The target is the bacterial outer membrane lipoprotein Blc.

Target sequence: MWRLAMVMALCPGWALAQEYDKARLIGDWYEVAQTPTLLEQDCHGTTAKVAAREDTRLTLKIACRKGSLTGTILPIEGVLVETATAAFGLRLIQLSELGTINLVVLWQAPDDSMAAIGGTRGEVGWVWSKTPVPDPAGLAAARQALVTSGFRASAIRPVPQ

Starting binder sequence: MDIFELLRKFIKKAKEINKEVMKDSDNITIIPPFRTEDNELVLQFYDEKTGEVLIVKQDKNGNISYELKQE

Predicted starting complex, target first:
């Protein structure tokens, strides 16, 4: 056991899951895989941008190009509110009638290059990557995180980039 | 009609059905809508306490149907 861990029961080493930093989601992402949803049908070149707000919440802006890499952008926008370690409530601005979608960051690469995010009821599964052509090993790990959480492997489809 | 306006109208109608069918809805989770291969819109309401699922569909002609299943 680490010397700090023996002095502090909440040492950094085993408290990391308790201290997931939502700032790790901030930035620009390529959505490289997704489960089917009505809003993200036939998406190409999909990106997700997560930004800090003044009120400790995050904004989420997804841009989906419909039909091709040069297709018309469907903007999907929402607000993320942290509800627990690595867990968020998403409310879509354009579709407030849907209510809150509860999301969990199921896995994130240690270098923050990739993340697997899933709805707690299987509503949506995403793999986000810092690069449009994801590292194959990272992609496999992210897909496995979704499968381990309950998604069918065949439902996790690549997004052309 | 844009996809968000279409979905808002469908979700509003589906929520009205949910209130009538499941009356006590304080534990309802809404599954995000999807479209079937037959071009139907589907919205599902899951009751976390009972395990019941209300499945609401709208066909291509706008006709709405529903069924209640046990998960």
């Amino acid at each position: 056991m680490w010397r700090l861990a023996m002095v502090m029961a909440l040492c950094p080493g085993w408290a990391l899951a308790q201290e997931y930093d939502k700032a790790r989601l901030i930035g620009d992402w390529y959505e490289v895989a997704q489960t089917p949803t009505l809003l993200e049908q036939d998406c190409h070149g999909t990106t997700a941008k997560v930004a800090a707000r003044e009120d400790t919440r995050l904004t989420l802006k997804i841009a989906c190009r419909k039909g091709s890499l040069t297709g018309t952008i469907l903007p999907i926008e929402g607000v993320l509110v942290e509800t627990a370690t690595a867990a968020f409530g998403l409310r879509l601005i354009q579709l407030s009638e849907l209510g809150t979608i509860n999301l969990v960051v199921l896995w994130q690469a240690p270098d923050d290059s990739m993340a697997a995010i899933g709805g707690t009821r299987g509503e949506v599964g995403w793999v986000w990557s810092k690069t449009p052509v994801p590292d194959p090993a990272g992609l496999a790990a992210a897909r496995q995180a979704l499968v381990t959480s309950g998604f069918r492997a065949s439902a996790i489809r690549p997004v052309p980039q | 009609m844009d996809i968000f306006e279409l979905l808002r109208k469908f979700i509003k109608k589906a929520k009205e059905i949910n209130k009538e069918v499941m009356k006590d809805s304080d534990n309802i989770t809404i599954i995000p809508p999807f479209r079937t291969e037959d071009n139907e819109l589907v919205l599902q309401f899951y009751d976390e306490k009972t395990g019941e699922v209300l499945i609401v569909k709208q066909d291509k002609n706008g006709n709405i149907s529903y069924e209640l299943k046990q998960e």

All structures and outcomes described here are predictions from a structural model, plausible but not verified by experiment.

What happens when F34Y adds a hydroxyl to the binder's Phe34, a second-strand residue that only grazes the target's Leu38? The replacement is computed to be neutral, and the starting design remains the running best. Tyr34 makes the same faint contact, so the hydroxyl apparently finds nothing to do.

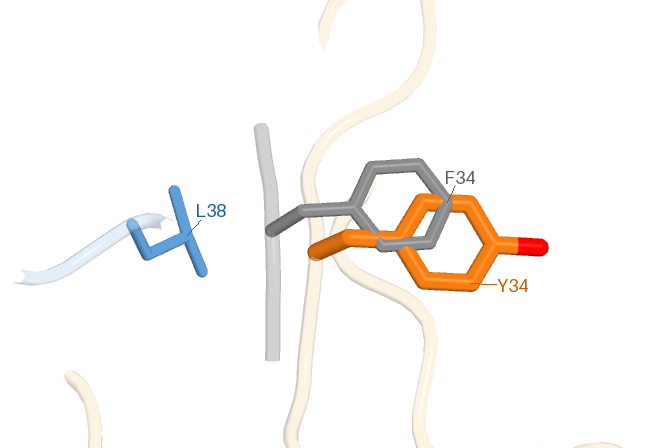
F34Y beside the target's Leu38, with the old side chain in gray, the new one in orange and the target in blue. Only one of the repeated predictions is pictured each time, with dashes for its possible hydrogen bonds; the description keeps to bonds found in a majority of the models.

How does the binder respond to D24N, at a loop aspartate with no lasting target contact? This step is computed to make little difference and is not kept. Asn24 also stays clear of the target. The binder's Ile3 loses touch with the target's Leu38, at no evident cost.

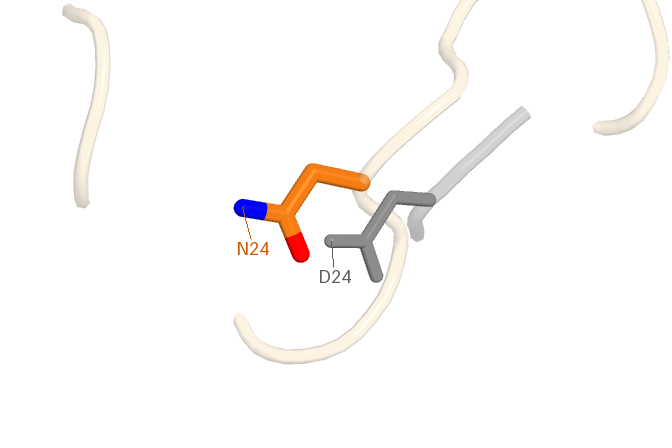
D24N, with the old binder laid onto the new pose and no target residue near enough to draw.

The binder's Tyr46, on the third strand, rests against the target's Arg121; what does Y46Q do? The computed effect is neutral, leaving the running best unchanged. Gln46 has no steady partner, and the binder's Ile3 again leaves the target's Leu38. The ring's contact with the arginine seems dispensable here.

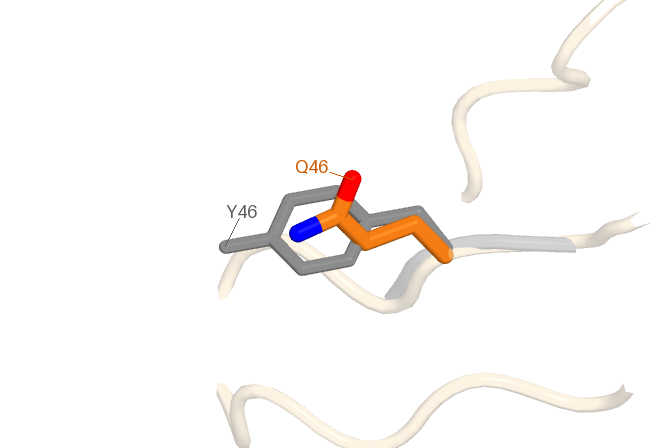
Y46Q, with the old binder laid onto the new pose and no target residue close enough to show.

What about F4Y in the first helix, where the binder's Phe4 lies against the target's Leu39, Leu74 and Gln94? This replacement is computed to be favorable and gives a new running best. Tyr4 keeps those neighbors, reaches the target's Leu95 and hydrogen-bonds to the backbone of its Pro75. The likely advantage is that the ring still covers the leucines while the hydroxyl finds a polar partner at their edge.

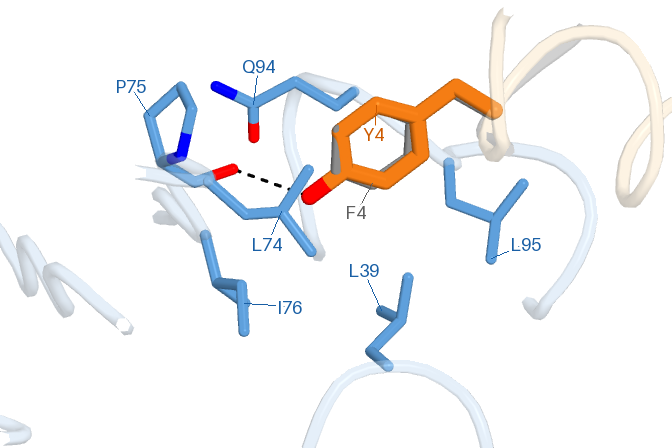
F4Y among the target's Leu39, Leu74, Pro75, Ile76, Gln94 and Leu95.

How do Y4F, R8K and R35S fare together? Besides Tyr4, they alter the binder's Arg8, a helix residue that hydrogen-bonds to the backbone of the target's Gln94 and leans on Glu97, and its second-strand Arg35, which touches the target's Leu38. The combination is computed to be unfavorable and is dropped. Phe4 gives up Pro75 and Leu95, Lys8 keeps only Glu97, and Ser35 trades Leu38 for a hydrogen bond to the target's Gln41. Reversing F4Y probably contributes, but the other replacements cannot be judged separately.

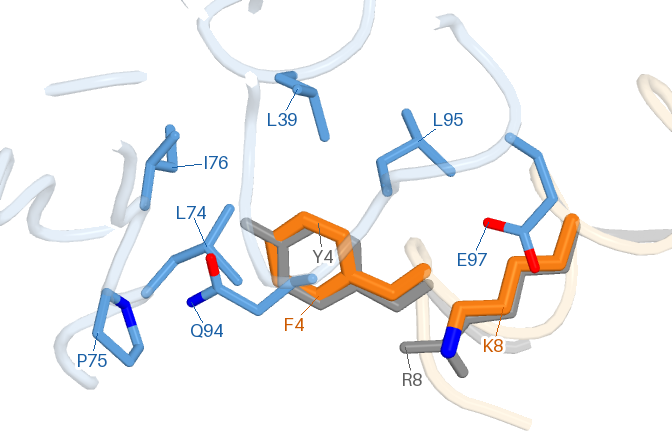
Y4F and R8K with the target's Leu39, Leu74, Pro75, Gln94, Leu95 and Glu97.

What follows from I11R, given that the binder's Ile11 sits in the first helix against the target's Leu95, Glu97 and Leu98? The step is computed to be strongly unfavorable and is discarded. Arg11 touches Glu97 and hydrogen-bonds to its backbone, but leaves both leucines, and the binder shifts. Its Arg35 gains hydrogen bonds to the backbone of the target's Thr37 and Leu38, while its Arg8 and Lys15 lose Glu97 and its Pro32 loses the target's Glu123. A long, charged side chain seems ill suited to this largely nonpolar spot, even with a glutamate nearby.

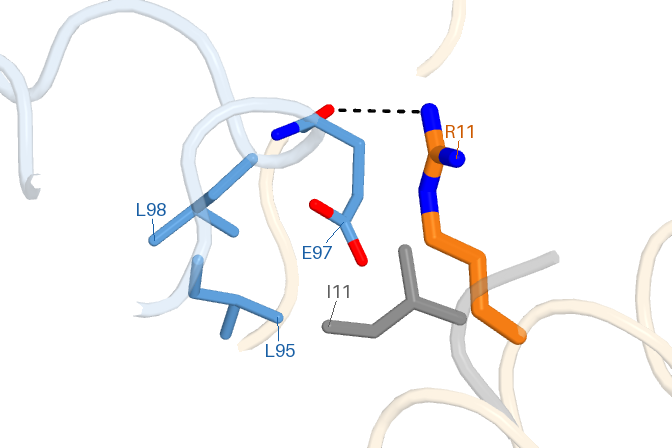
I11R next to the target's Leu95, Glu97 and Leu98.

What is the result of combining Y4M, R8D, K15T and P32M? The binder's Tyr4, Arg8 and Lys15 hydrogen-bond to the target's backbone at Pro75, Gln94 and Glu97, respectively, and its loop residue Pro32 touches the target's Glu123. This set is computed to be highly unfavorable and is not carried forward. The model finds no reliable placement for the binder. Removing those hydrogen-bonding side chains and putting an aspartate near Glu97 could both hurt, though no single replacement can be blamed.

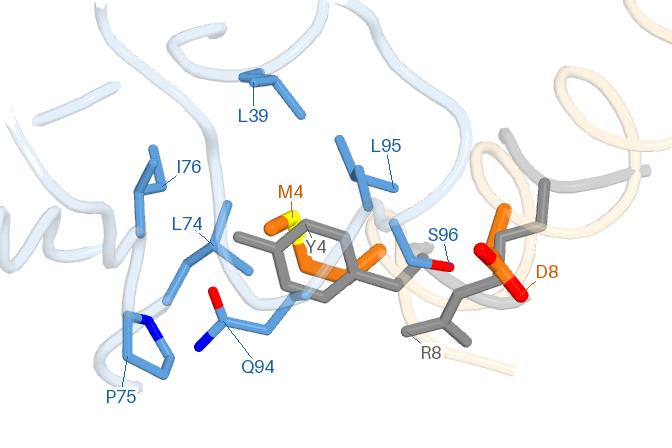
Y4M and R8D with the target's Leu39, Leu74, Pro75, Gln94, Leu95 and Ser96.

With Tyr4 in place, what does F34Y do at the binder's Phe34, which still just brushes the target's Leu38? It is again computed to be neutral, and the running best stands. Tyr34 comes no more firmly into contact than phenylalanine does.

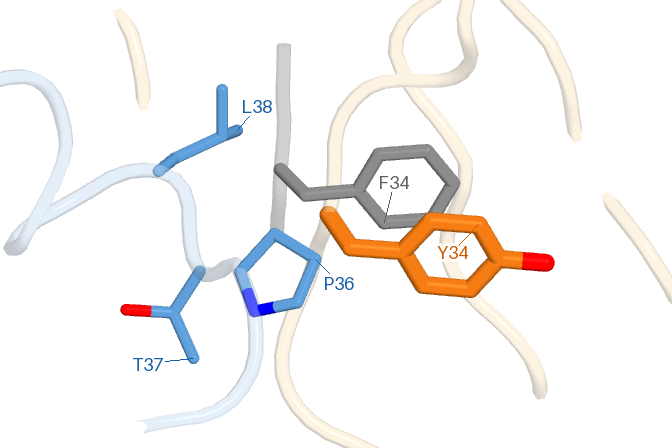
F34Y near the target's Pro36, Thr37 and Leu38.

How does I11K perform, putting lysine where the binder's Ile11 meets the target's Leu95, Glu97 and Leu98? The computed result is strongly unfavorable, so isoleucine stays. No dependable binding arrangement emerges. Taken with the arginine result, this suggests that the target's leucines need a compact, nonpolar partner here.

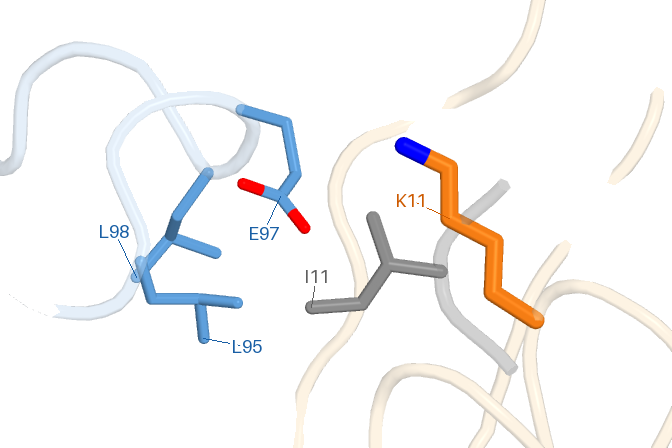
I11K alongside the target's Leu95, Glu97 and Leu98.

What does R8V do to a binder whose Arg8 hydrogen-bonds to the backbone of the target's Gln94 and lies against Glu97? The replacement is computed to be unfavorable and is set aside. Val8 only skims the target's Gln94, Leu95 and Glu97. The binder's Lys15 gains a salt bridge to Glu97, but its Glu48 loses one to the target's Arg121. Valine probably lacks both the reach and the hydrogen-bonding tip that make arginine useful here.

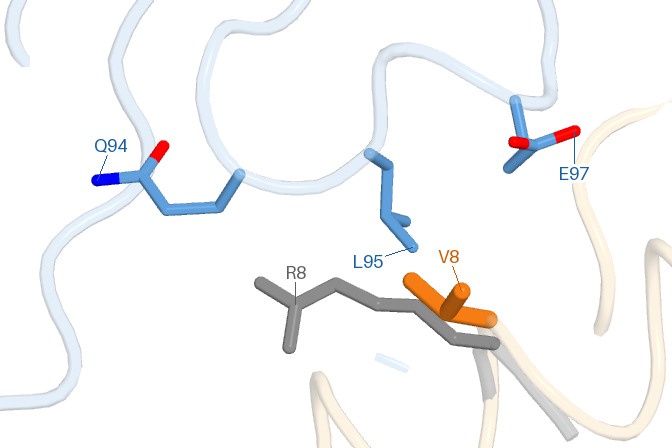
R8V facing the target's Gln94, Leu95 and Glu97.

Where does the combination of Y4F, D26P and R35E lead? The binder's Tyr4 hydrogen-bonds to the target's Pro75 amid the leucines, its loop residue Asp26 has no steady partner, and its Arg35 touches the target's Leu38. Together the replacements are computed to be unfavorable, and none is kept. Pro26 stays off the target and Glu35 still meets Leu38, while Phe4 again loses Pro75 and Leu95. The missing hydroxyl is a plausible cause, although the other two may contribute.

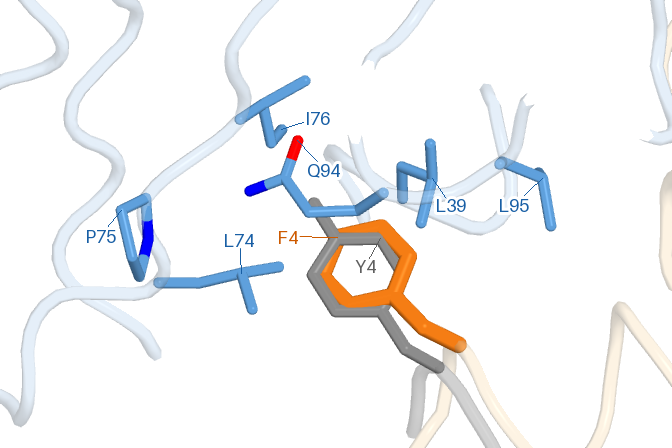
Y4F amid the target's Leu39, Leu74, Pro75, Ile76, Gln94 and Leu95.

The binder's Leu43, on the third strand, has only a glancing contact with the target's Leu98; what comes of L43H? This step is computed to be strongly favorable and becomes the running best. His43 itself hardly meets Leu98 either, but the binder's Ile30 now reaches the target's Gly99, and its Pro32 settles against the target's Leu98 and Val124. Histidine may help indirectly by repositioning the neighboring strand and loop, since its own contacts do not explain the gain.

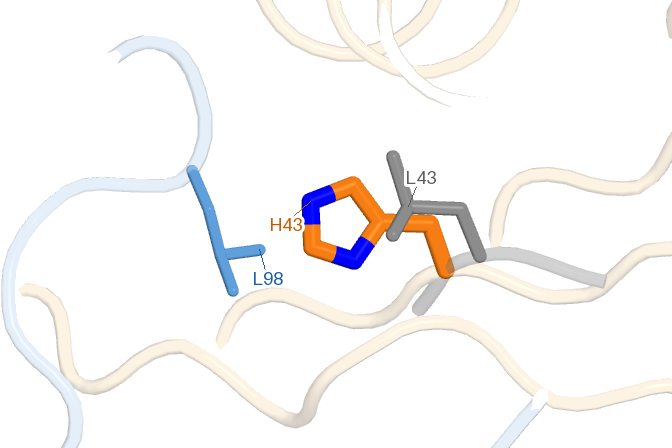
L43H beside the target's Leu98.

What happens with P32A, F34Y and E48R at once? The binder's Pro32 now nestles against the target's Leu98, Ile101 and Val124, its Phe34 grazes the target's Pro36 and Leu38, and its loop residue Glu48 forms a salt bridge with the target's Arg121. The step is computed to be very unfavorable and is discarded. The binder moves, leaving Ala32 on the target's Glu123, Tyr34 faintly on Leu38 and Arg48 without a partner. Its Pro33 picks up Leu98, but its Ile30 loses Leu98 and Gly99, and its Ile3 loses Leu38. Since F34Y alone has been neutral, the lost proline packing and the positive charge facing Arg121 are the likelier causes.

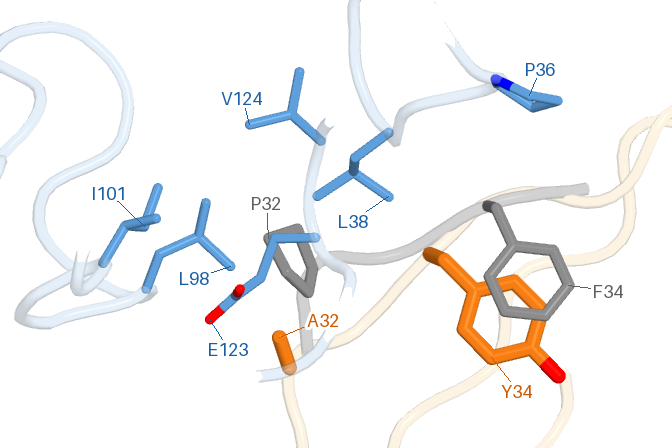
P32A and F34Y with the target's Pro36, Leu38, Leu98, Ile101, Glu123 and Val124.

What is the effect of E48L, which puts leucine in place of the binder glutamate paired with the target's Arg121? It is computed to be unfavorable, and Glu48 is retained. Leu48 scarcely touches the arginine. The binder's Thr29 gains a hydrogen bond to the target's Asn102, while its Ile30 loses the target's Gly99. As with E48R, the salt bridge is gone, suggesting that negative charge is useful here.

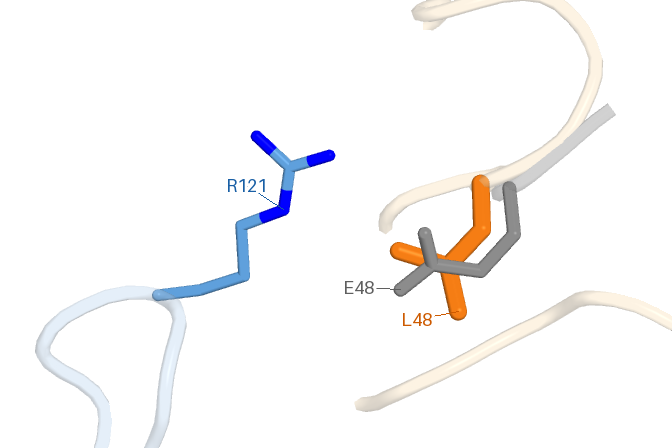
E48L next to the target's Arg121.

In the design carrying His43, how does F34Y fare at a binder phenylalanine that lightly touches the target's Pro36 and Leu38? Once more the computed outcome is neutral, and the replacement is not kept. Tyr34 only brushes Leu38, so the two rings appear interchangeable at this edge of the interface.

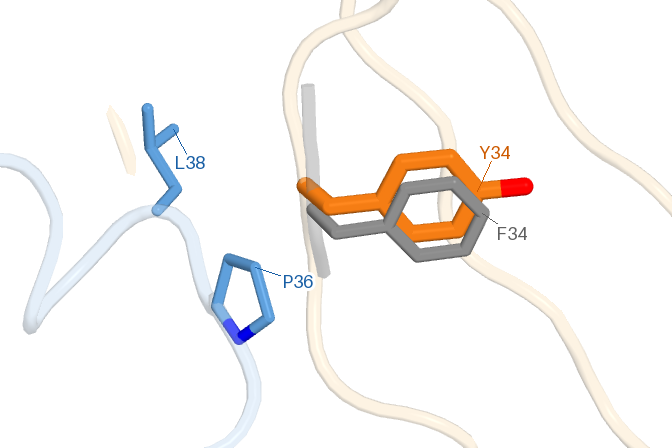
F34Y close to the target's Pro36 and Leu38.

What do N18M, D38K and Y66H do together, given that the binder's Asn18 in the first helix, Asp38 in a loop and Tyr66 in the fifth strand all lack steady target contacts? The group is computed to be favorable and forms the new running best. None of the new side chains engages the target either. Elsewhere, the binder's Phe34 meets the target's Thr37 and its Arg35 hydrogen-bonds to the target's Gln41, while its Ile30 leaves the target's Gly99. The benefit may come through the binder's own fold, but the contacts do not reveal which replacement is responsible.

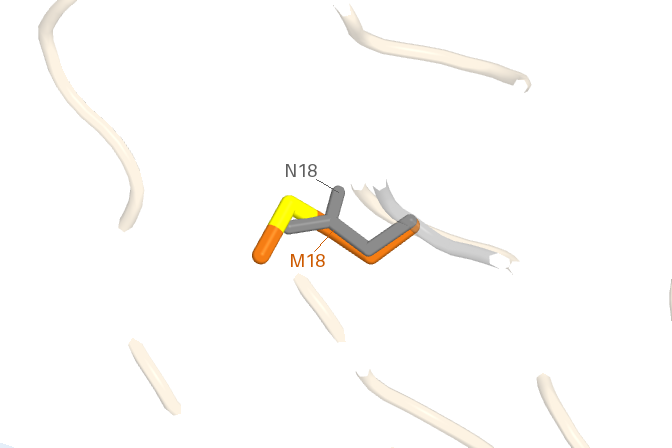
N18M, with no target residue near enough to be drawn.

How does the design respond to I11V, K15H, F34I and L41M? The binder's Ile11 lies against the target's Leu95, Glu97 and Leu98, and its Lys15 hydrogen-bonds to the backbone of Glu97. Its Phe34 touches the target's Thr37, and its third-strand Leu41 touches the target's Leu38. This step is computed to be favorable, and all four replacements are kept. Val11 retains Glu97 and Leu98, while His15 hydrogen-bonds to the backbone of both and rests on Leu98. Ile34 touches the target only lightly, and Met41 keeps Leu38. The binder's Ile30 regains the target's Gly99, its Pro33 meets Leu38, and its Arg35 settles against the target's Gln41. Histidine's closer fit is a possible reason, with valine keeping position 11 nonpolar, but the credit belongs to the group.

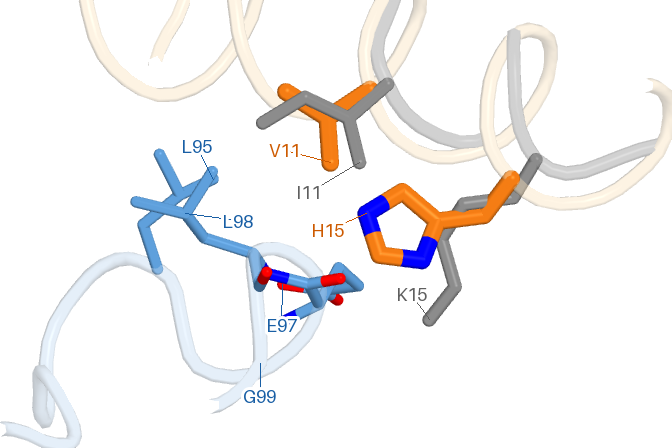
I11V and K15H against the target's Leu95, Glu97, Leu98 and Gly99.

That step yields the best design overall. It carries F4Y, I11V, K15H, N18M, F34I, D38K, L41M, L43H and Y66H, and is computed to be far more favorable than the start, with a confidently predicted interface.

Final binder sequence: MDIYELLRKFVKKAHEIMKEVMKDSDNITIIPPIRTEKNEMVHQFYDEKTGEVLIVKQDKNGNISHELKQE

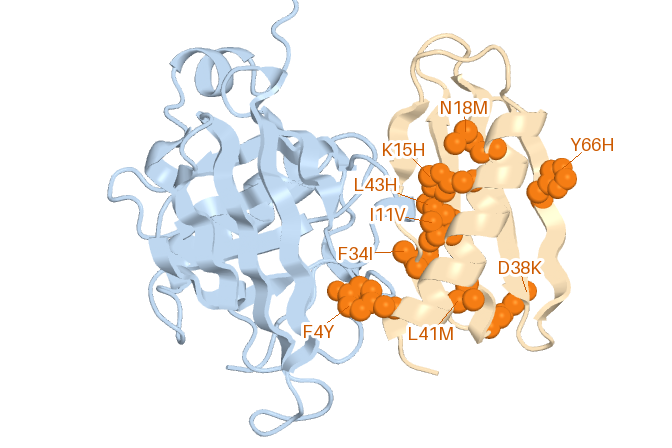
The whole final complex, with the target in pale blue, the binder in pale orange and the side chains that differ from the start as orange spheres.

For this target, the predictions favor a helix that covers exposed leucines and hydrogen-bonds to the backbone around them. The binder's Ile3, Tyr4 and Leu7 cover the patch formed by the target's Leu38, Leu39, Leu74 and Leu95, with tyrosine preferred over phenylalanine, probably for its bond to Pro75. Binder position 8 suits arginine, which reaches the target's Gln94 backbone and, in the final design, forms a salt bridge with Glu97. Position 11 suits a compact nonpolar residue such as isoleucine or valine, and histidine at 15 fits against the target's Glu97 and Leu98, though it is never tested alone.

Beside the helix, the binder's Ile30 and Pro32 supply nonpolar contact with the target's Ile101 and its neighbors, Pro33 and Met41 meet the target's Leu38, and Arg35 bonds to its Gln41. The predictions favor glutamate at binder position 48, opposite the target's Arg121, and strongly favor histidine over leucine at 43 despite its slight direct contact. Positions 24, 34 and 46 tolerate the replacements tried. They argue against arginine or lysine at 11, valine at 8, removing the hydroxyl at 4 and giving up the negative charge at 48.